Side-chain changes in a minibinder against a DUF7674 protein

The target was the DUF7674 domain-containing protein of Pseudoalteromonas luteoviolacea.

Target sequence: MTSNQVVELVVSKCSLIADKWLEHRAFWGDSVAGVYNDINVVAHYLVELYELGQAGDFEAIFDAVESVLVKAEDEVKTLIIVGLFEDIQNIASHKVFSYEPFEKWLGPISRKYWHDIGVFWEQK

Starting binder sequence: MNIEFIELRKEFFFNFVKDTDNPEVIEIFEEAQKLIKKIKETGEFTKEQRQELKALFRAIKYIVNR

Computed backbone of the complex, before any changes:
């Protein structure tokens, strides 16, 4: 699985993200935003959906992410952990609910790496 | 020290520098590489080094999302 396919996978699991993603792609036209920019946009969408109480697809999204993460090579693994997970944590940390609520949708390998981000930076 | 996470951070910085000629990104990458090399050589990841690496990480994120 390639890094671009990770973005497509997340989008495929949530119709609300898919609609916003199509608008994002239409805005850029034929331009290519880097994969870490793309995943940052997705992270913003997920935190917004959570804030709006529209997390119905989150289990399917993070189950798919867990399946990829278990088999991922270094490039894809880095995109998921340092890109997706860390961006969600950074974005959500500025909200009243913070990022801890996202843990309930994470599979075991995802939850380990999600926790390790905070340990790595020595943040509580 | 979490060596796996050190390698993930190295991979992250490399993904930004490989497709750019932006001197700010290149300088941040070079500083990050020097820091990561020292962490790996000493086997220690001090509080000061975490603050430095986090600042370099945030600088790249700021440039990308500007």

All structures and outcomes described here were computational predictions, and none was measured in a laboratory.

1. The binder bearing Phe5 to Met was predicted to far outperform the starting design. In the binder's first helix, Phe5 had lain against target Ile81, Tyr113, Asp116, Ile117 and Phe120, of which Met5 retained Asp116, Ile117 and Phe120. Because contacts were lost, the benefit probably reflected an easier fit for a flexible nonpolar chain than for a rigid ring. The change was carried forward.

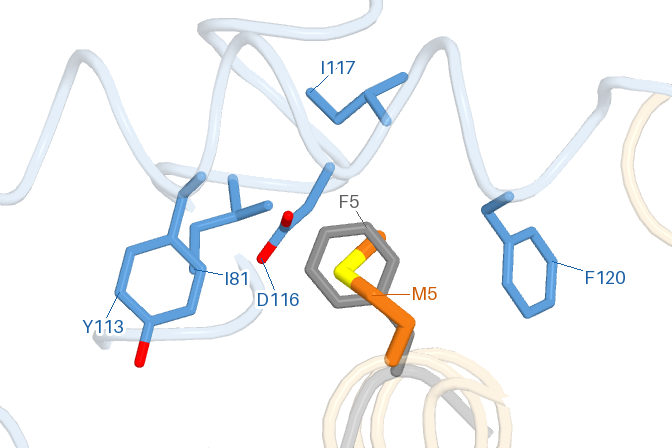
Phe5 to Met, with the old side chain gray, the new one orange, and target Ile81, Tyr113, Asp116, Ile117 and Phe120 blue. Only one of the repeated predictions is pictured each time, with dashes for its possible hydrogen bonds; the text goes by what most predictions agree on, which may be fewer bonds.

2. Met5 to Trp with Arg9 to Trp made the modelled binding much looser than in the best design so far. Binder Met5 had touched target Ile117 and Phe120, while Arg9 had formed a salt bridge with target Glu86. The variant could not be placed reliably, possibly because indole rings one helical turn apart were too bulky.

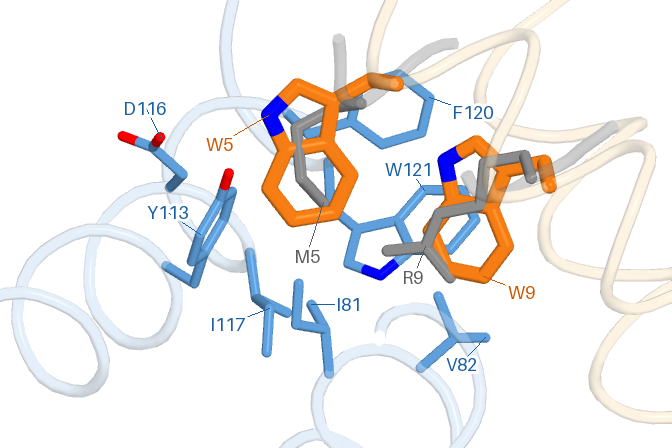
Met5 to Trp and Arg9 to Trp near target Ile81, Ile117, Phe120 and Trp121.

3. Phe12 to Ile with Val64 to Tyr was expected to lower affinity greatly. Binder Phe12 had rested against target Tyr36 and Val82, and Val64, in the third helix, against target Tyr36 and Asn37. No dependable binding arrangement emerged, so the effects of removing one ring and adding another could not be separated.

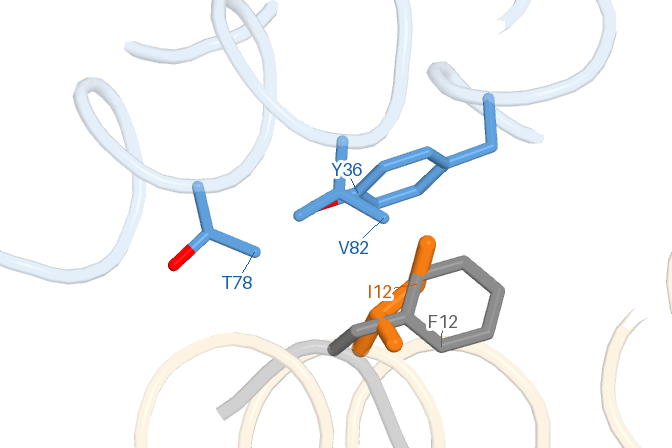
Phe12 to Ile beside target Tyr36, Thr78 and Val82.

4. The variant combining Glu4 to Lys and Phe12 to His was computed to be a much weaker binder, and its position on the target was uncertain. Binder Glu4 had formed salt bridges with target Lys77 and Lys112 and a hydrogen bond with target Tyr113. Lysine there could have been repelled, while the polar His12 may have suited target Tyr36 and Val82 poorly.

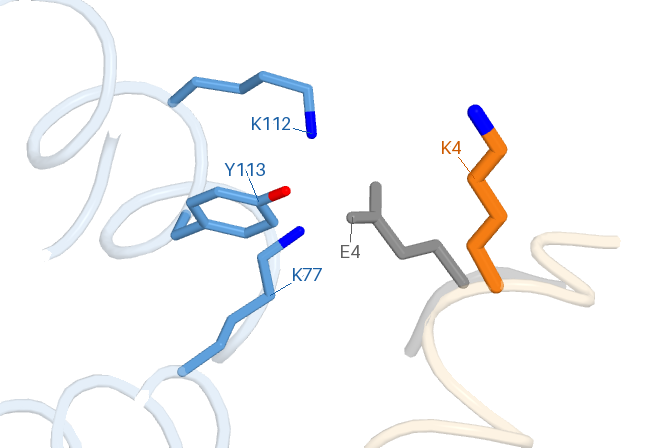
Glu4 to Lys, overlaid on the earlier design's pose, with target Lys77, Lys112 and Tyr113.

5. With Met5 to Ile and Lys54 to Arg installed, the binder was predicted to be inferior to the best design so far. Binder Ile5 still met target Asp116, Ile117 and Phe120, and Arg54 still met target Trp121, so the contacts did not explain the decline. Branched isoleucine may have adapted less readily than methionine, although neither change was tested alone.

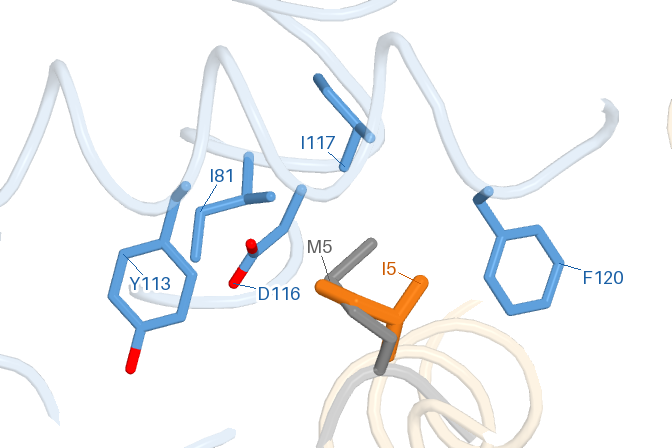
Met5 to Ile among target Ile81, Tyr113, Asp116, Ile117 and Phe120.

6. The prediction for Lys47 to Asp was reduced affinity. Lys47, in the binder's third helix, had leaned on Gln123 in a target loop, which the shorter aspartate scarcely reached. Either the lost length or the reversed charge could have been responsible.

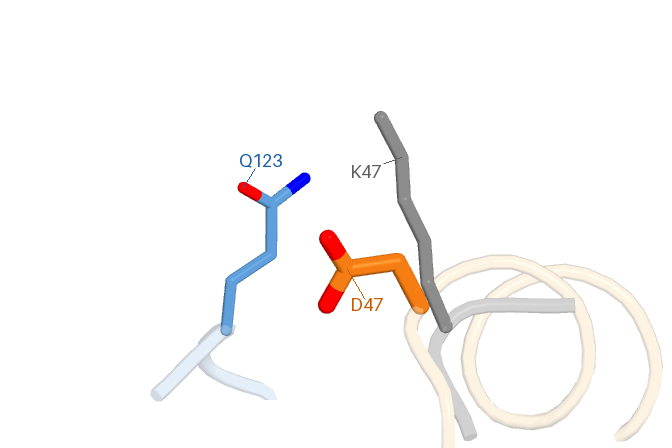
Lys47 to Asp beside target Gln123.

7. The binder bearing Leu8 to Ile and Arg9 to Tyr outperformed the best design so far in predicted binding. Binder Ile8 kept target Thr78 and Ile81 as neighbours and exchanged Lys77 for Tyr113. Binder Tyr9 gave up the salt bridge to target Glu86 but hydrogen-bonded to Glu86 and Trp121, stayed against Phe120 and Trp121, and reached Val82. A ring tipped with a hydroxyl plausibly suited this partly polar patch, though Ile8 may also have contributed. Both changes were carried forward, with binder Glu4 now near the like-charged target Asp116.

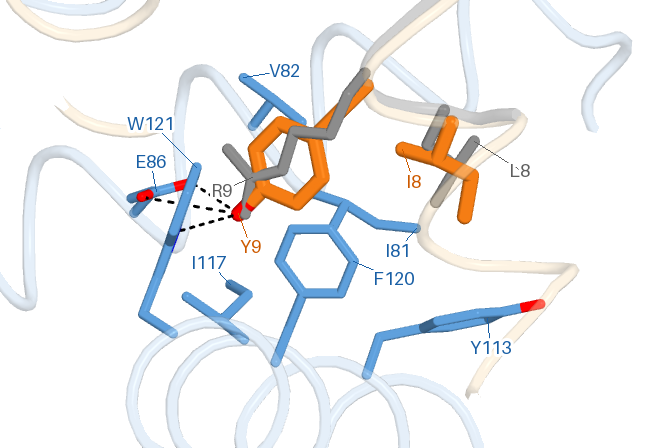
Arg9 to Tyr and Leu8 to Ile with target Ile81, Val82, Glu86, Tyr113, Phe120 and Trp121.

8. Phe12 to Tyr with Arg50 to Ala loosened the modelled binding. Binder Tyr12 preserved the contacts with target Tyr36 and Val82, but Ala50 could not supply arginine's hydrogen bond to the backbone of target Phe120 and only grazed Trp121. Binder Val64 also lost its packing against target Asn37. The missing hydrogen bond was a plausible cause, as was the added hydroxyl.

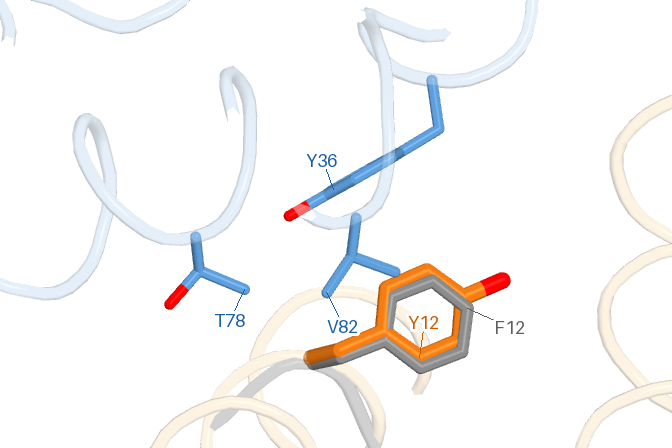
Phe12 to Tyr beside target Tyr36, Thr78 and Val82.

9. Glu4 to Asp with Glu11 to Ile was expected to lower affinity. Binder Asp4 kept its charge but lost the salt bridges to target Lys77 and Lys112 and the hydrogen bond to Tyr113, presumably for lack of reach. Binder Ile11 stayed against target Asp74 and Thr78 and removed a like-charge pairing with Asp74. Elsewhere, binder Met5 and Ile6 withdrew from target Phe120.

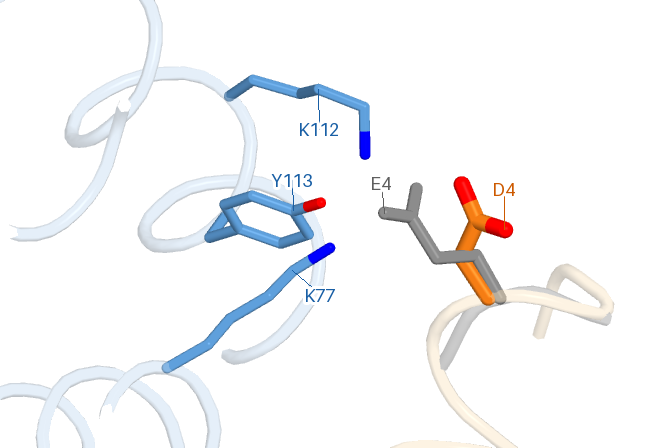
Glu4 to Asp with target Lys77, Lys112 and Tyr113.

10. The variant combining Met5 to Ser and Ile6 to Leu was computed to be a much weaker binder. Binder Ser5 only brushed target Asp116, and Leu6 did not maintain isoleucine's contact with target Phe120. The salt bridge from binder Glu4 to target Lys77 also vanished, among other contacts, suggesting that lost nonpolar packing unsettled the wider interface.

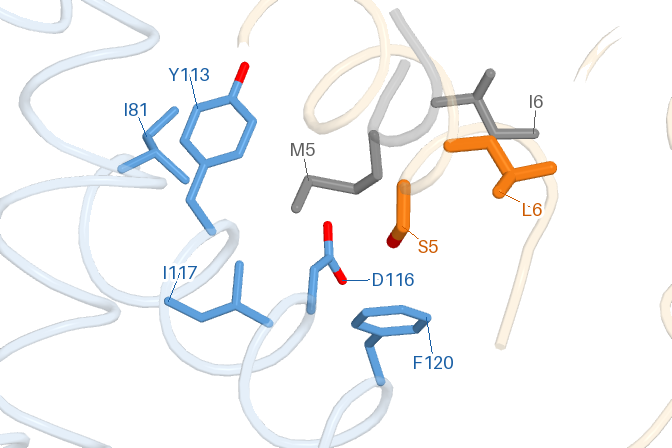
Met5 to Ser and Ile6 to Leu near target Asp116, Ile117 and Phe120.

11. With Tyr9 to Leu and Val64 to Ile installed, the binder was predicted to be about equivalent to the best design so far. Binder Leu9 still met target Phe120 and Trp121 but lacked tyrosine's hydrogen bonds, while Ile64 kept a backbone hydrogen bond to target Asn37. Binder Arg58 gained a salt bridge to target Glu86 and a hydrogen bond to Asn90, perhaps compensating. Neither change was kept.

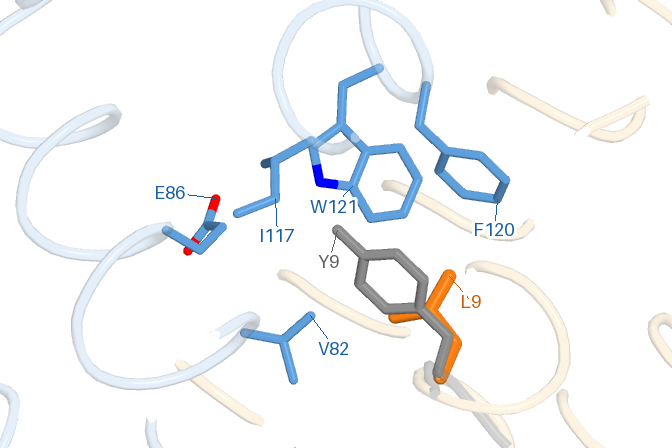
Tyr9 to Leu among target Val82, Glu86, Ile117, Phe120 and Trp121.

12. Asn2 to Met was predicted to be affinity-reducing. In the binder's opening loop, Asn2 had only skimmed target Asp116 and Phe120, and Met2 remained marginal at Phe120. Binder Met1 gained contacts with target Asp116 and Val119, so the contacts offered no clear explanation.

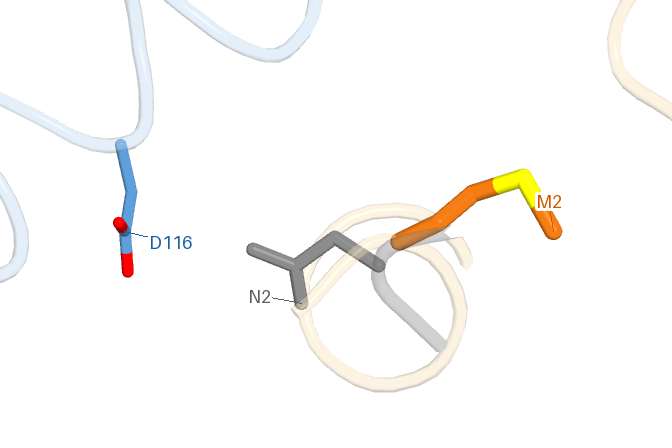
Asn2 to Met near target Asp116.

13. The binder bearing Phe16 to Gln and Asn65 to Thr was predicted to outperform the best design so far. Binder Gln16 remained against target Tyr36, and Thr65 stayed by target Asn40 while adding a backbone hydrogen bond to Asn37. The backbone of binder Arg66 also bonded to target Asn37, although binder Val64 lost its packing there. Better anchoring of the binder's C-terminus may have helped, but Gln16 could have shared the credit. Both changes were carried forward.

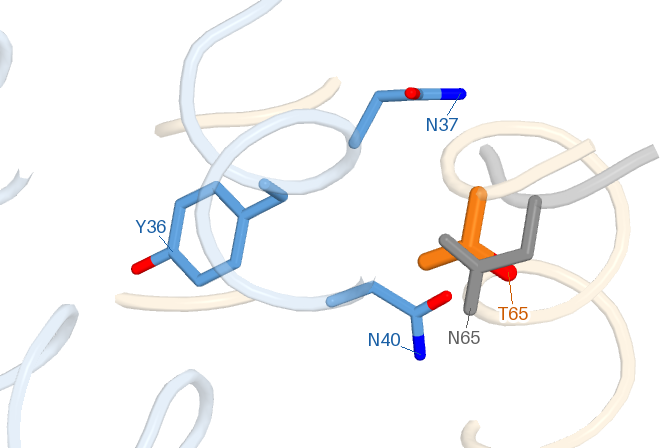
Asn65 to Thr with target Tyr36, Asn37 and Asn40.

14. Glu11 to Ile with Leu53 to Arg made the modelled binding looser. Binder Ile11 again stayed against target Asp74 and Thr78, whereas Arg53 abandoned leucine's contacts with target Phe120 and Trp121. Binder Met5 and Ile6 also left target Phe120. A charged chain probably fitted this nonpolar cluster poorly, though a cost from Ile11 was not excluded.

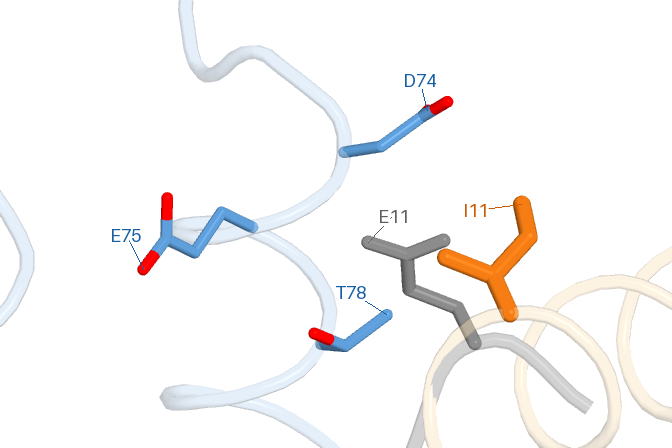
Glu11 to Ile beside target Asp74, Glu75 and Thr78.

15. Phe12 to Val was expected to lower affinity sharply. Binder Val12 still touched target Tyr36 but met Thr78 in place of Val82. Binder Ile8 and Phe57 lost contact with target Ile81 and Glu86, respectively. This single change suggested that a large side chain was needed to span target Tyr36 and Val82 and support the surrounding packing.

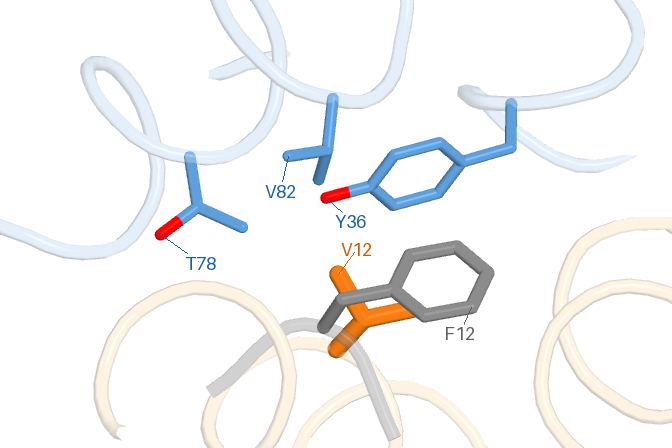
Phe12 to Val beside target Tyr36, Thr78 and Val82.

16. The variant combining Phe45 to Ile and Lys54 to Gln was computed to bind about as well as the best design so far. In a binder loop, Ile45 left target Phe120 and only grazed Lys124, while binder Gln54 kept the contact with target Trp121. Neither the ring nor the charge appeared essential, but the changes were not kept.

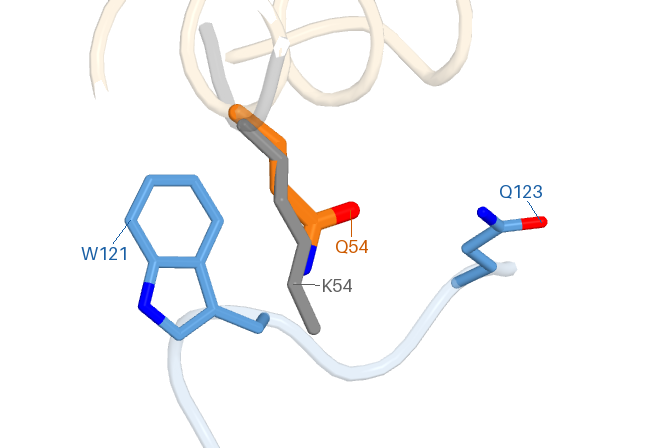
Lys54 to Gln with target Trp121 and Gln123.

17. With Phe45 to Tyr and Leu53 to Val installed, the binder was predicted to be far inferior. Both original residues had pressed against target Phe120, which their replacements hardly reached, and binder Val53 also lost target Trp121. Binder Ile6 left target Phe120 as well. Valine was probably too short, although the hydroxyl of binder Tyr45 may also have mattered.

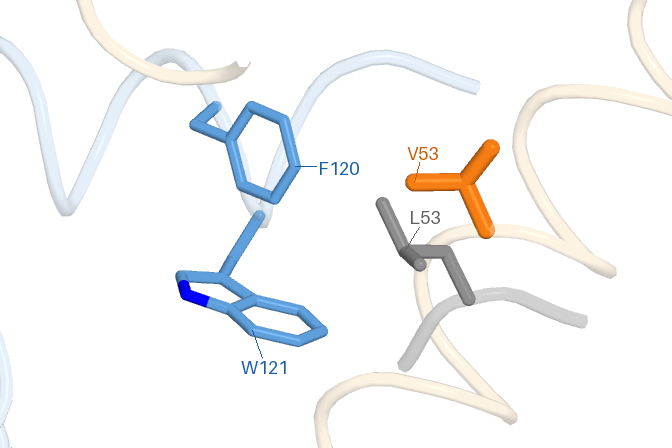
Leu53 to Val beside target Phe120 and Trp121.

The best design overall was variant 13, which carried Phe5 to Met, Leu8 to Ile, Arg9 to Tyr, Phe16 to Gln and Asn65 to Thr. Its interface was modelled with confidence, and its predicted binding far exceeded that of the starting design.

Final binder sequence: MNIEMIEIYKEFFFNQVKDTDNPEVIEIFEEAQKLIKKIKETGEFTKEQRQELKALFRAIKYIVTR

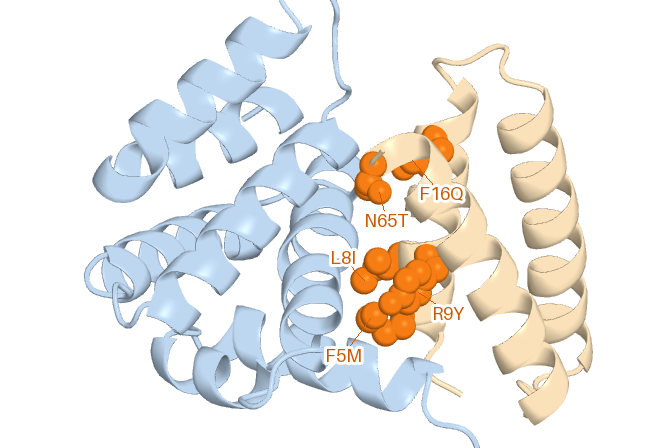
The final complex, with the target pale blue, the binder pale orange, and side chains that differ from the start as orange spheres.

The predictions favored a binder that covered target Phe120 and Trp121 with well-fitted, largely nonpolar side chains, including Met5, Ile6, Tyr9 and Leu53. Single changes gave the clearest evidence, supporting flexible methionine at binder position 5 and phenylalanine at position 12, against target Tyr36 and Val82. Paired changes supported binder Ile8 with Tyr9, and Gln16 with Thr65, while positions 9, 45, 54 and 64 tolerated some substitutions.

Around this core, the predictions favored long charged side chains on the binder: Glu4 reaching target Lys77 and Lys112, Lys47 near target Gln123, and Arg50 bonding to the target backbone. They disfavored valine at binder position 12, aspartate at 47 and methionine at 2. With less certainty, because the changes came in pairs, they also argued against other replacements of Phe12, a bulky, branched or small polar residue at 5, a shorter or positive residue at 4, and a shorter or charged residue at 53.